# Antibody variants against a FaeA-like family protein

The target is a FaeA-like family protein from Enterobacteriaceae, and the sequence used may represent a single domain.

Target sequence: MKPGIDELMREYLENQKKHFGKTLFSTREIADAVGLTIYQVRGYLEMLQSSGVVEKVNSGRGRAGQWTLL

The site combines a helical surface of charged and aromatic side chains with a strand and a glycine-rich loop. The binder is an antibody Fv, made of VH and VL chains.

Starting design: VH: QVQLQQSGPRLVRPSQTLSLTCAISGDSISREGALWSWIRQSPSRGLEWLGRTYWDYKFYNDYAVSVKSRITVNPDTSRNQFTLQLNSVTPEDTALYYCAREIFGDSPYDEDDEAYWGQGTLVTVSS VL: QSALTQPASVSGSPGQSITISCTGTSSVVGFLNAVNWYQQHPDKAPKVLLYEVSKRNSGVSSRFSGSKSGNTASLTISGLQAEDQADYHCSSMDINLKTVFGGGTKLTVL

Structure prediction before any mutation:
Amino acid sequence: MKPGIDELMREYLENQKKHFGKTLFSTREIADAVGLTIYQVRGYLEMLQSSGVVEKVNSGRGRAGQWTLL
Amino acid sequence: QVQLQQSGPRLVRPSQTLSLTCAISGDSISREGALWSWIRQSPSRGLEWLGRTYWDYKFYNDYAVSVKSRITVNPDTSRNQFTLQLNSVTPEDTALYYCAREIFGDSPYDEDDEAYWGQGTLVTVSS
Amino acid sequence: QSALTQPASVSGSPGQSITISCTGTSSVVGFLNAVNWYQQHPDKAPKVLLYEVSKRNSGVSSRFSGSKSGNTASLTISGLQAEDQADYHCSSMDINLKTVFGGGTKLTVL
């Protein structure tokens, strides 16, 4: 992992919460915002989840996975 | 129903290039959330992931360090298939080769987001 | 020298429970929740049992369960049956998203 990407993602998520009240994000929209592939972002998001920053909201059948800012 | 059909030669001479093809039916090679991989298996090394291709606005590749100087995985959208090329083979490359769709990520079809493996191709590298 | 360590063999009697471990570094198991488990019978391709540590693949019996604690993932098979005799593999992804496999475990049902 490159240092600072998890910080960049955290800052993006917090700014979305602060300015728009947004706390639920898809992996795709986070990837697009930080300029990484959805697979690269998934790796950073797993790291942020282990640190208590986000939580994956597992969808039911036919729903894409999403992340909530804690 | 996703199916992966492998083809390619089963005998390759040392120093030549091993080439295998994996044809995909029931899914698209450019489907978001799909990882298209080559994996090999031998008694001495077990299962060994070799590399993959995947689509995210363009095709990307990831390769195992052990083979990265010799491997190429090429997607072919027009034929909905992907190929393995492994250059400069030695007898240690003798193995049962599989193509697979790996599970990774946030598929909207979680109950249908399964791994699928080809039937396997035993490739012998021998003079 | 697999990045994921499994026991080479495990045995159990019909009706019992057994557990197969898969241990790696924090950059493999403890970092990502991408641990998969595969069952492989002789002369067949591996079949996915569990993905994302504990999610059962379609059609997989609830006798198969998975968990992770620290750097160790575990597959538990309860109510052991003769058809469970097979090789079992774990896989995960490292921090660079490269897939790694364990060395495999031969399960014998006695």
């Amino acid at each position: 992992m490159k240092p600072g990407i998890d910080e960049l993602m955290r800052e993006y998520l917090e700014n979305q919460k602060k300015h728009f009240g947004k706390t639920l994000f898809s992996t795709r929209e986070i990837a697009d915002a930080v300029g990484l592939t959805i697979y690269q972002v998934r790796g950073y998001l797993e790291m942020l989840q282990s640190s208590g920053v986000v939580e994956k909201v597992n969808s039911g059948r036919g729903r894409a996975g999403q992340w909530t800012l804690l | 129903q996703v199916q992966l059909q492998q083809s390619g030669p089963r005998l390759v001479r040392p120093s030549q290039t091993l080439s295998l093809t994996c044809a995909i039916s029931g899914d698209s090679i450019s489907r978001e959330g799909a990882l298209w991989s080559w994996i090999r298996q031998s008694p001495s090394r077990g299962l060994e992931w070799l590399g993959r291709t995947y689509w995210d606005y363009k095709f990307y590749n990831d390769y195992a360090v052990s083979v990265k100087s010799r491997i190429t995985v090429n997607p072919d959208t027009s034929r909905n298939q992907f190929t393995l090329q492994l250059n400069s083979v030695t007898p240690e490359d003798t193995a049962l080769y599989y193509c697979a769709r790996e599970i990774f990520g946030d598929s909207p079809y979680d109950e249908d987001d399964e791994a699928y493996w080809g039937q396997g191709t035993l490739v012998t590298v021998s003079s | 020298q697999s990045a994921l360590t499994q026991p080479a063999s495990v045995s159990g009697s019909p009706g019992q429970s057994i557990t197969i471990s898969c241990t790696g570094t924090s950059s493999v198991v403890g970092f990502l929740n991408a641990v998969n488990w595969y069952q492989q019978h002789p002369d067949k391709a591996p079949k996915v049992l569990l993905y994302e540590v504990s999610k059962r693949n379609s059609g997989v019996s609830s006798r198969f369960s998975g968990s992770k604690s620290g750097n160790t993932a575990s597959l538990t098979i309860s109510g052991l049956q003769a058809e469970d005799q097979a090789d079992y593999h774990c896989s995960s992804m490292d921090i660079n998203l490269k897939t790694v496999f364990g060395g495999g475990t031969k399960l014998t049902v006695l």

Numbering is sequential along each chain and follows no antibody scheme. All structures and outcomes here are computed predictions, untested by experiment. Each variant is built on the best design so far, the incumbent, and compared with it.

## 1. VH p.Phe104Ile and VL p.Glu52Ser

This variant replaces an aromatic ring in CDR-H3 with a branched side chain and removes a negative charge from CDR-L2. The starting design cannot be placed reliably on the target, so neither original residue has assignable contacts.

The pair gives a predicted loss and is dropped. Placement remains uncertain, and the effects of the two mutations cannot be separated.

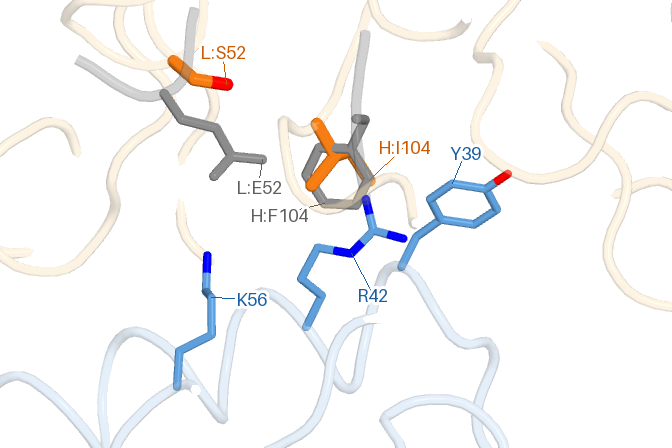
VH p.Phe104Ile and VL p.Glu52Ser with target Tyr39, Arg42 and Lys56, showing old side chains in gray, new ones in orange and target residues in blue. These views use one predicted model apiece and draw its polar contacts as dashes; the description keeps to bonds found in a majority of the models.

## 2. VH p.Tyr60Gln

In CDR-H2, a flexible amide replaces VH Tyr60, whose partners are likewise unresolved.

The result is a predicted loss, leaving the starting design as incumbent. The ring may supply useful packing, but there is no dependable binding geometry to show it.

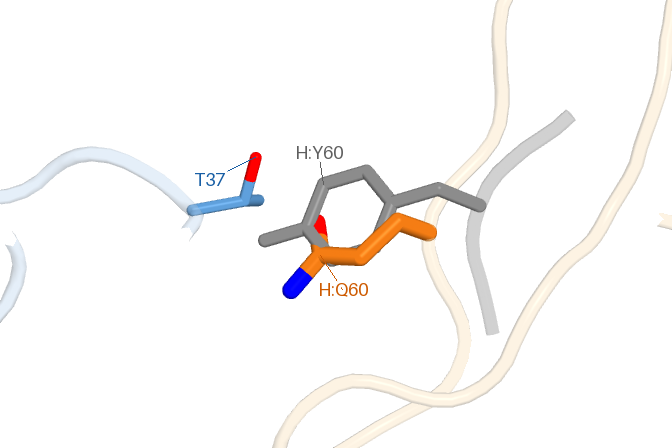
VH p.Tyr60Gln with target Thr37.

## 3. VH p.Gly105Ser

VH Gly105 in CDR-H3, also without assignable contacts, receives a small polar side chain.

A predicted gain makes this variant the incumbent. The complex now has a credible arrangement, in which the VH Ser105 backbone hydrogen-bonds to target Arg42. Since the hydroxyl is not making that bond, serine may help by restricting the shapes the loop can adopt.

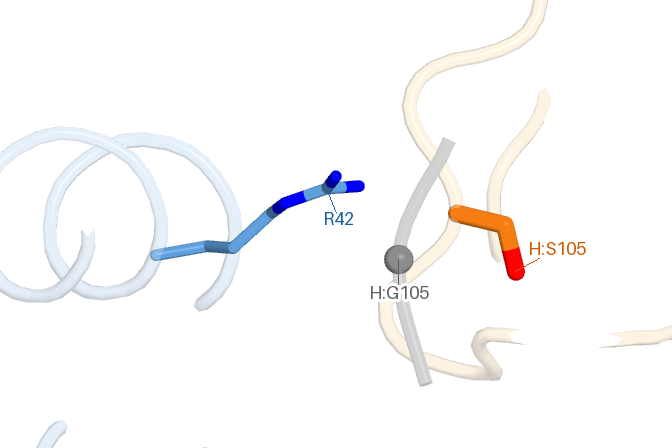
VH p.Gly105Ser with target Arg42.

## 4. VH p.Tyr57Phe

VH Tyr57 in CDR-H2 rests against target Arg28 and hydrogen-bonds to target Asp32. Phenylalanine keeps the ring and omits the hydroxyl.

The mutation brings a predicted loss and is set aside. The binder's position becomes uncertain, suggesting that the hydroxyl's bond to the aspartate helps locate it.

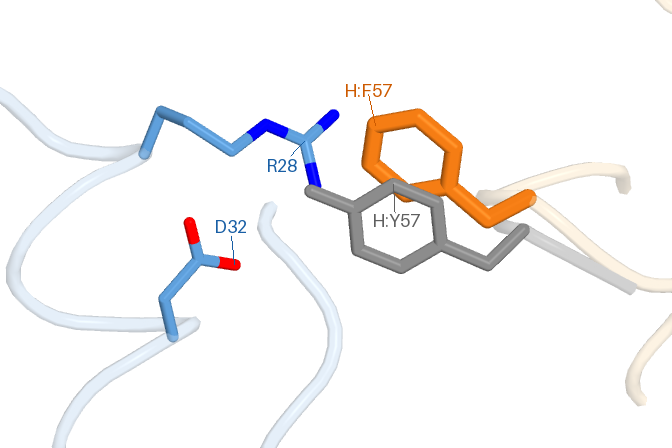
VH p.Tyr57Phe with target Arg28 and Asp32.

## 5. VH p.Asp56Ala

Alanine replaces VH Asp56 in CDR-H2. On the target, this aspartate forms a salt bridge with Arg28, lies against Thr37 and hydrogen-bonds to the Ile38 backbone.

The predicted loss is large, so the aspartate stays. No reliable arrangement emerges for the variant. A methyl group can neither balance arginine's charge nor accept a hydrogen bond, which probably explains the cost.

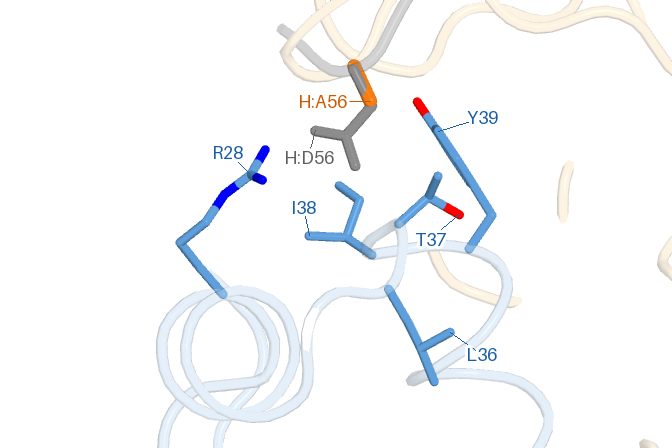
VH p.Asp56Ala laid onto the earlier design's pose, with target Arg28, Thr37 and Ile38.

## 6. VH p.Tyr54Phe and VL p.Glu52Gln

VH Tyr54 in CDR-H2 sits against target Thr37 and Tyr39, while VL Glu52 in CDR-L2 forms a salt bridge with target Arg42. The mutations roughly preserve shape while removing a hydroxyl and a charge.

Together they produce a predicted loss, and neither is kept. The new contacts cannot be trusted. Neutralizing the glutamate is a plausible cause, but the missing hydroxyl could matter too.

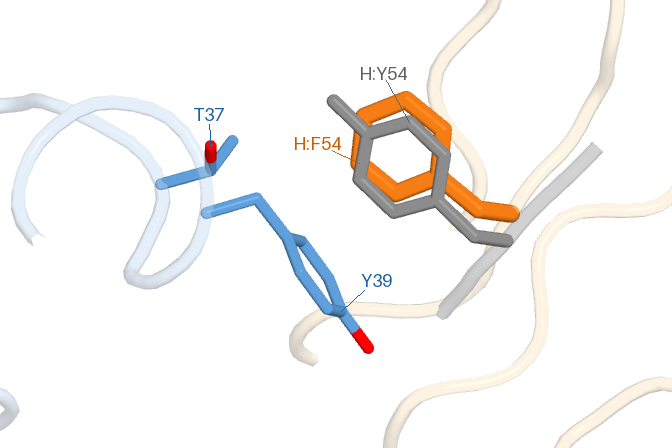
VH p.Tyr54Phe with target Thr37 and Tyr39.

## 7. VH p.Ala34Ile

VH Ala34 in CDR-H1 only grazes target Tyr39. Isoleucine adds branched, hydrophobic bulk.

This variant becomes the incumbent with a large predicted gain. Isoleucine makes equally marginal contact with target Tyr39, so direct contacts do not explain the result. It might instead steady the loop by packing within the antibody.

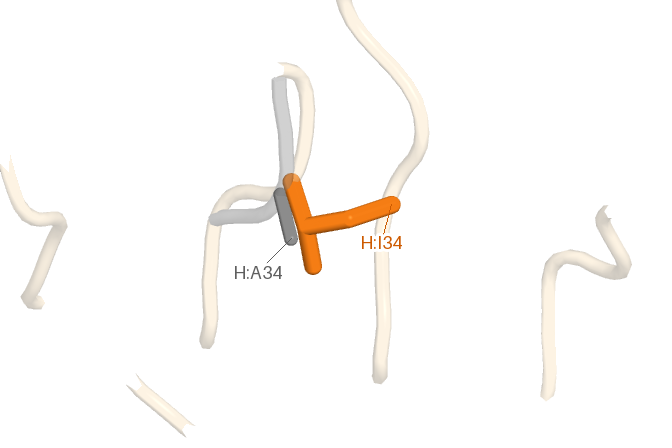
VH p.Ala34Ile, with no target residue close enough to be drawn.

## 8. VL p.Ile95Ser

In CDR-L3, VL Ile95 covers target Gly43, Tyr44 and Met47. Serine is shorter and polar.

A predicted loss follows, and the incumbent stands. Serine reaches only target Tyr44, so poorer coverage of the helix may contribute. Elsewhere, VL Asn33 gains a hydrogen bond to target Glu46, but VH Glu32 stops packing against target Ile38. The hydrogen bonds from VH Tyr57 to target Asp32 and from the VH Asp106 backbone to target Lys56 also disappear.

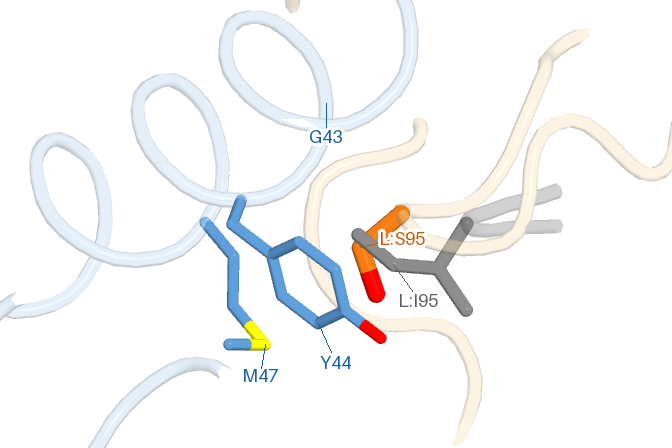
VL p.Ile95Ser with target Gly43, Tyr44 and Met47.

## 9. VH p.Tyr57His

Histidine puts a smaller, polar ring where VH Tyr57 leans on target Arg28 and bonds to target Asp32.

The variant is rejected with a large predicted loss. Histidine still lies against the arginine and now hydrogen-bonds to it, but the link to the aspartate is gone. Taken with phenylalanine in variant 4, this suggests that the position needs a hydrogen-bond donor with tyrosine's reach.

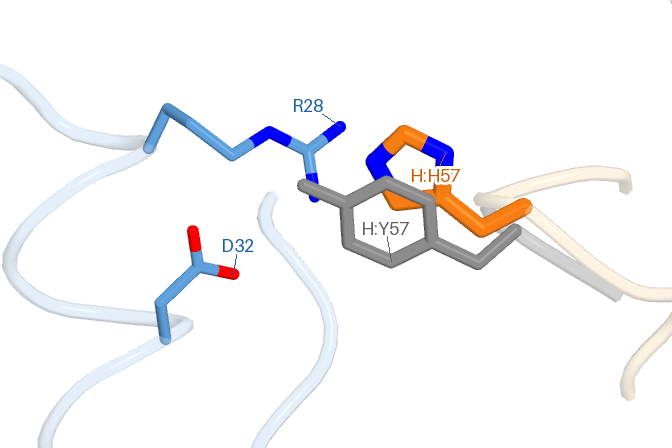
VH p.Tyr57His with target Arg28 and Asp32.

## 10. VH p.Arg31Tyr

VH Arg31 in CDR-H1 has only glancing contact with target Tyr39. The mutation exchanges its flexible, charged side chain for a neutral aromatic one.

The outcome is a large predicted loss, and arginine is retained. The binder no longer settles convincingly on the target. So marginal a contact does not explain this, although loop shape or overall charge might.

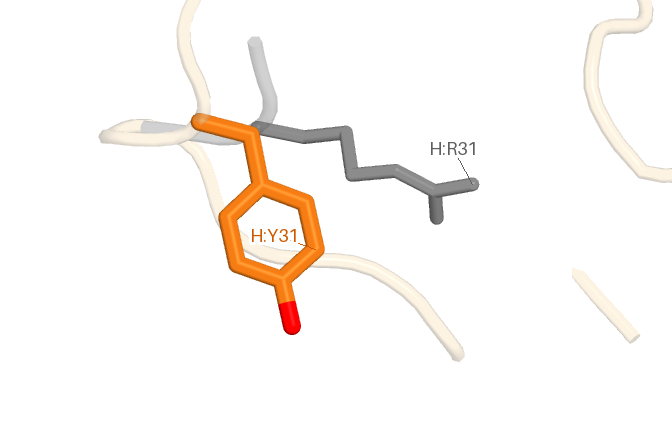
VH p.Arg31Tyr laid onto the earlier design's pose, with no target residue near enough to be drawn.

## 11. VH p.Tyr109Trp

VH Tyr109 in CDR-H3 lies against target Arg61. Tryptophan offers a broader ring system.

The prediction is essentially unchanged, so the incumbent remains. Tryptophan contacts target Asn58, Gly60 and Arg61, hydrogen-bonding to Asn58 and the Gly60 backbone, and VL Leu32 now meets target Arg42. The cost of ordering a flexible target loop may offset these additions.

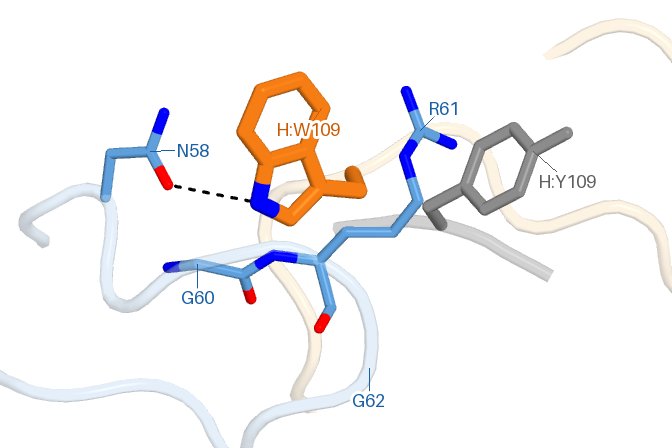
VH p.Tyr109Trp with target Asn58, Gly60, Arg61 and Gly62.

## 12. VL p.Leu32Gly and VL p.Ile95Ser

Two hydrophobic residues shrink together. VL Leu32 in CDR-L1 rests on target Gly43, and VL Ile95 in CDR-L3 covers target Gly43, Tyr44 and Met47.

The combination yields a predicted gain, and both mutations enter the incumbent. VL Gly32 just brushes target Gly43, Glu46 and Met47, while VL Ser95 contacts target Tyr44. In CDR-H3, new hydrogen bonds join the VH Phe104 backbone to target Arg42 and VH Ser107 to the target Arg63 backbone. VH Pro108 takes over from VH Tyr109 against target Arg61.

This variant differs from variant 8 only by the glycine, which is therefore favored when VL Ser95 is present. Removing the leucine may let the loops seat better. Whether the serine adds anything is unresolved.

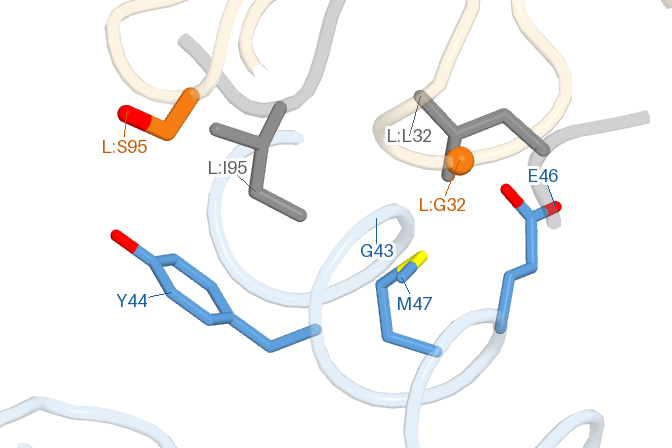
VL p.Leu32Gly and VL p.Ile95Ser with target Gly43, Tyr44, Glu46 and Met47.

## 13. VH p.Asp106His

Histidine replaces VH Asp106 in CDR-H3. The aspartate side chain nestles against target Thr27 and hydrogen-bonds to it and to the target Gly65 backbone. Its own backbone bonds to target Lys56 and the Gly65 backbone.

A large predicted loss rules the variant out. The binder shifts, leaving histidine against target Tyr39. That tyrosine loses its packing with VH Phe104 and its bond to the VH Gly33 backbone, while target Arg42 trades the backbone of VH Phe104 for that of VH Ser107. VH Glu32 gains a salt bridge with target Arg28 and VH Pro108 meets target Ile38, without making up the difference. The compact aspartate probably anchors the loop in a way histidine cannot.

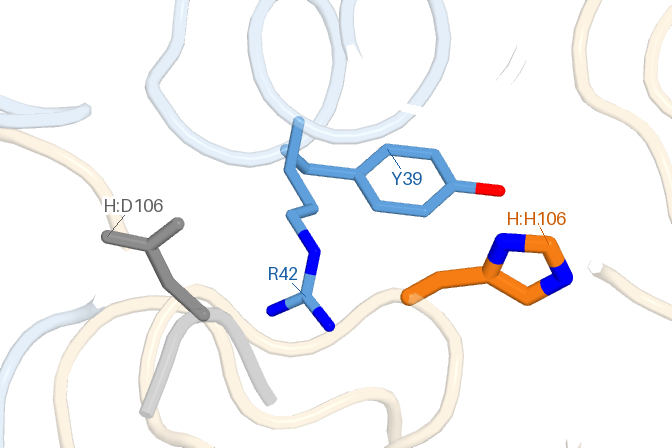
VH p.Asp106His with target Tyr39 and Arg42, the old binder laid onto the new pose.

## 14. VL p.Gly32Tyr

VL Gly32 in CDR-L1 skims target Gly43, Glu46 and Met47. Tyrosine introduces a large ring there.

Glycine stays, because the mutation carries a large predicted loss. Tyrosine presses against target Gln40 and Gly43 and hydrogen-bonds to the Gln40 backbone. VL Asn33 exchanges its packing and backbone bond with target Glu46 for a side-chain bond, and VH Phe104 loses its backbone bond to target Arg42. As with leucine, bulk here seems to interfere with the seating of other residues.

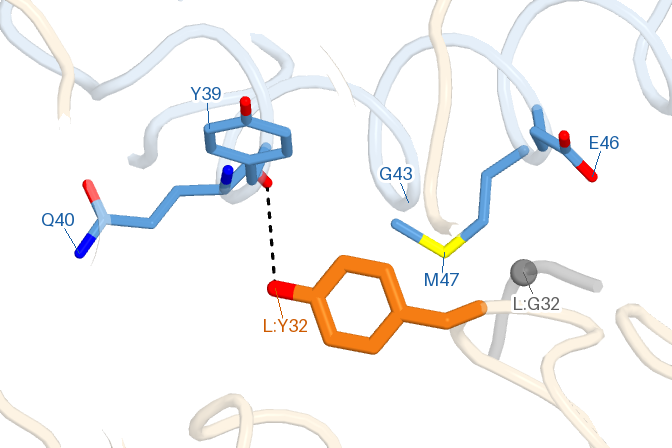
VL p.Gly32Tyr with target Gln40, Gly43, Glu46 and Met47.

## 15. VH p.Leu35Ile and VL p.Ser95Met

VH Leu35 in CDR-H1 contacts target Tyr39, and VL Ser95 in CDR-L3 contacts target Tyr44. One mutation moves a branch nearer the backbone, and the other adds a long hydrophobic side chain.

The pair shows a large predicted loss and is discarded. Isoleucine still meets target Tyr39, while methionine reaches target Met47 instead of Tyr44. VL Phe31 also leaves target Tyr44, VH Ser107 leaves target Gly62, and the VH Phe104 backbone bond to target Arg42 breaks. Either mutation could be disturbing the fit.

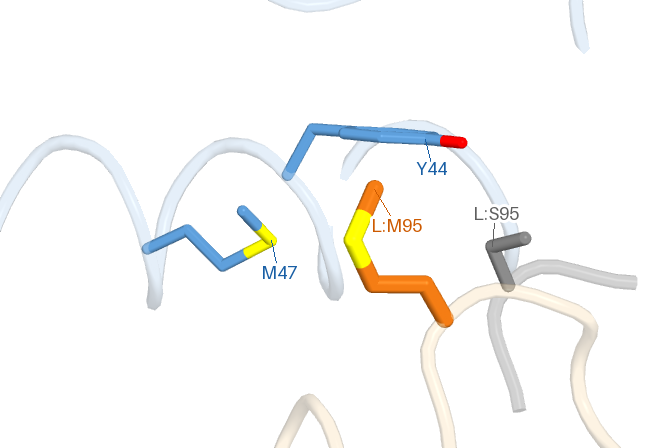
VL p.Ser95Met with target Tyr44 and Met47.

## The best design

Variant 12 ranks highest, with a large predicted gain over the start and a confidently modelled interface. It carries VH p.Ala34Ile, VH p.Gly105Ser, VL p.Leu32Gly and VL p.Ile95Ser.

Final design: VH: QVQLQQSGPRLVRPSQTLSLTCAISGDSISREGILWSWIRQSPSRGLEWLGRTYWDYKFYNDYAVSVKSRITVNPDTSRNQFTLQLNSVTPEDTALYYCAREIFSDSPYDEDDEAYWGQGTLVTVSS VL: QSALTQPASVSGSPGQSITISCTGTSSVVGFGNAVNWYQQHPDKAPKVLLYEVSKRNSGVSSRFSGSKSGNTASLTISGLQAEDQADYHCSSMDSNLKTVFGGGTKLTVL

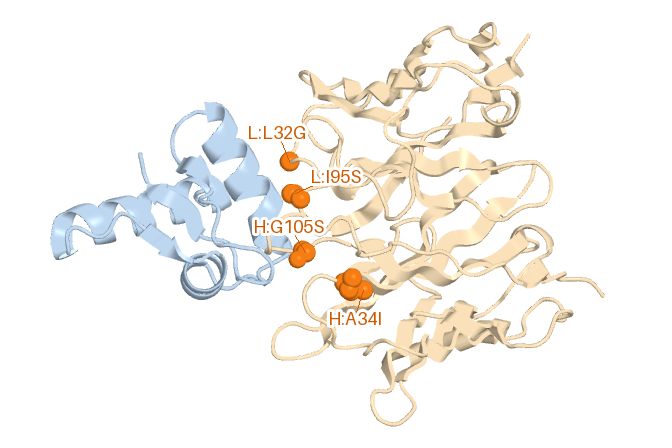
The whole final complex, with the target in pale blue, the binder in pale orange and side chains that differ from the start as orange spheres.

## What this target wants from a binder

The predictions favor precisely placed polar anchors: VH Asp56 for target Arg28, VH Tyr57 with its hydroxyl reaching target Asp32, and VH Asp106 for target Thr27 and Gly65. In the final model, VL Glu52 and VH Asp110 also pair with target Arg42 and Arg61, though neither is examined alone.

Aromatic and aliphatic side chains supply the modelled packing. VH Leu35, VH Tyr54, VH Phe104 and VL Leu97 surround target Tyr39, VH Tyr60 meets target Thr37, and VL Phe31 covers target Gly43, Tyr44 and Met47. Around these, the predictions prefer VH Arg31, Ile34 and Ser105, possibly for loop shape, and VL Gly32 in the company of VL Ser95.

The predictions argue against replacing the anchoring aspartates, losing the VH Tyr57 hydroxyl or adding bulk at VL position 32. They favor side chains that preserve the fit of the neighboring loops over those that merely add contacts of their own.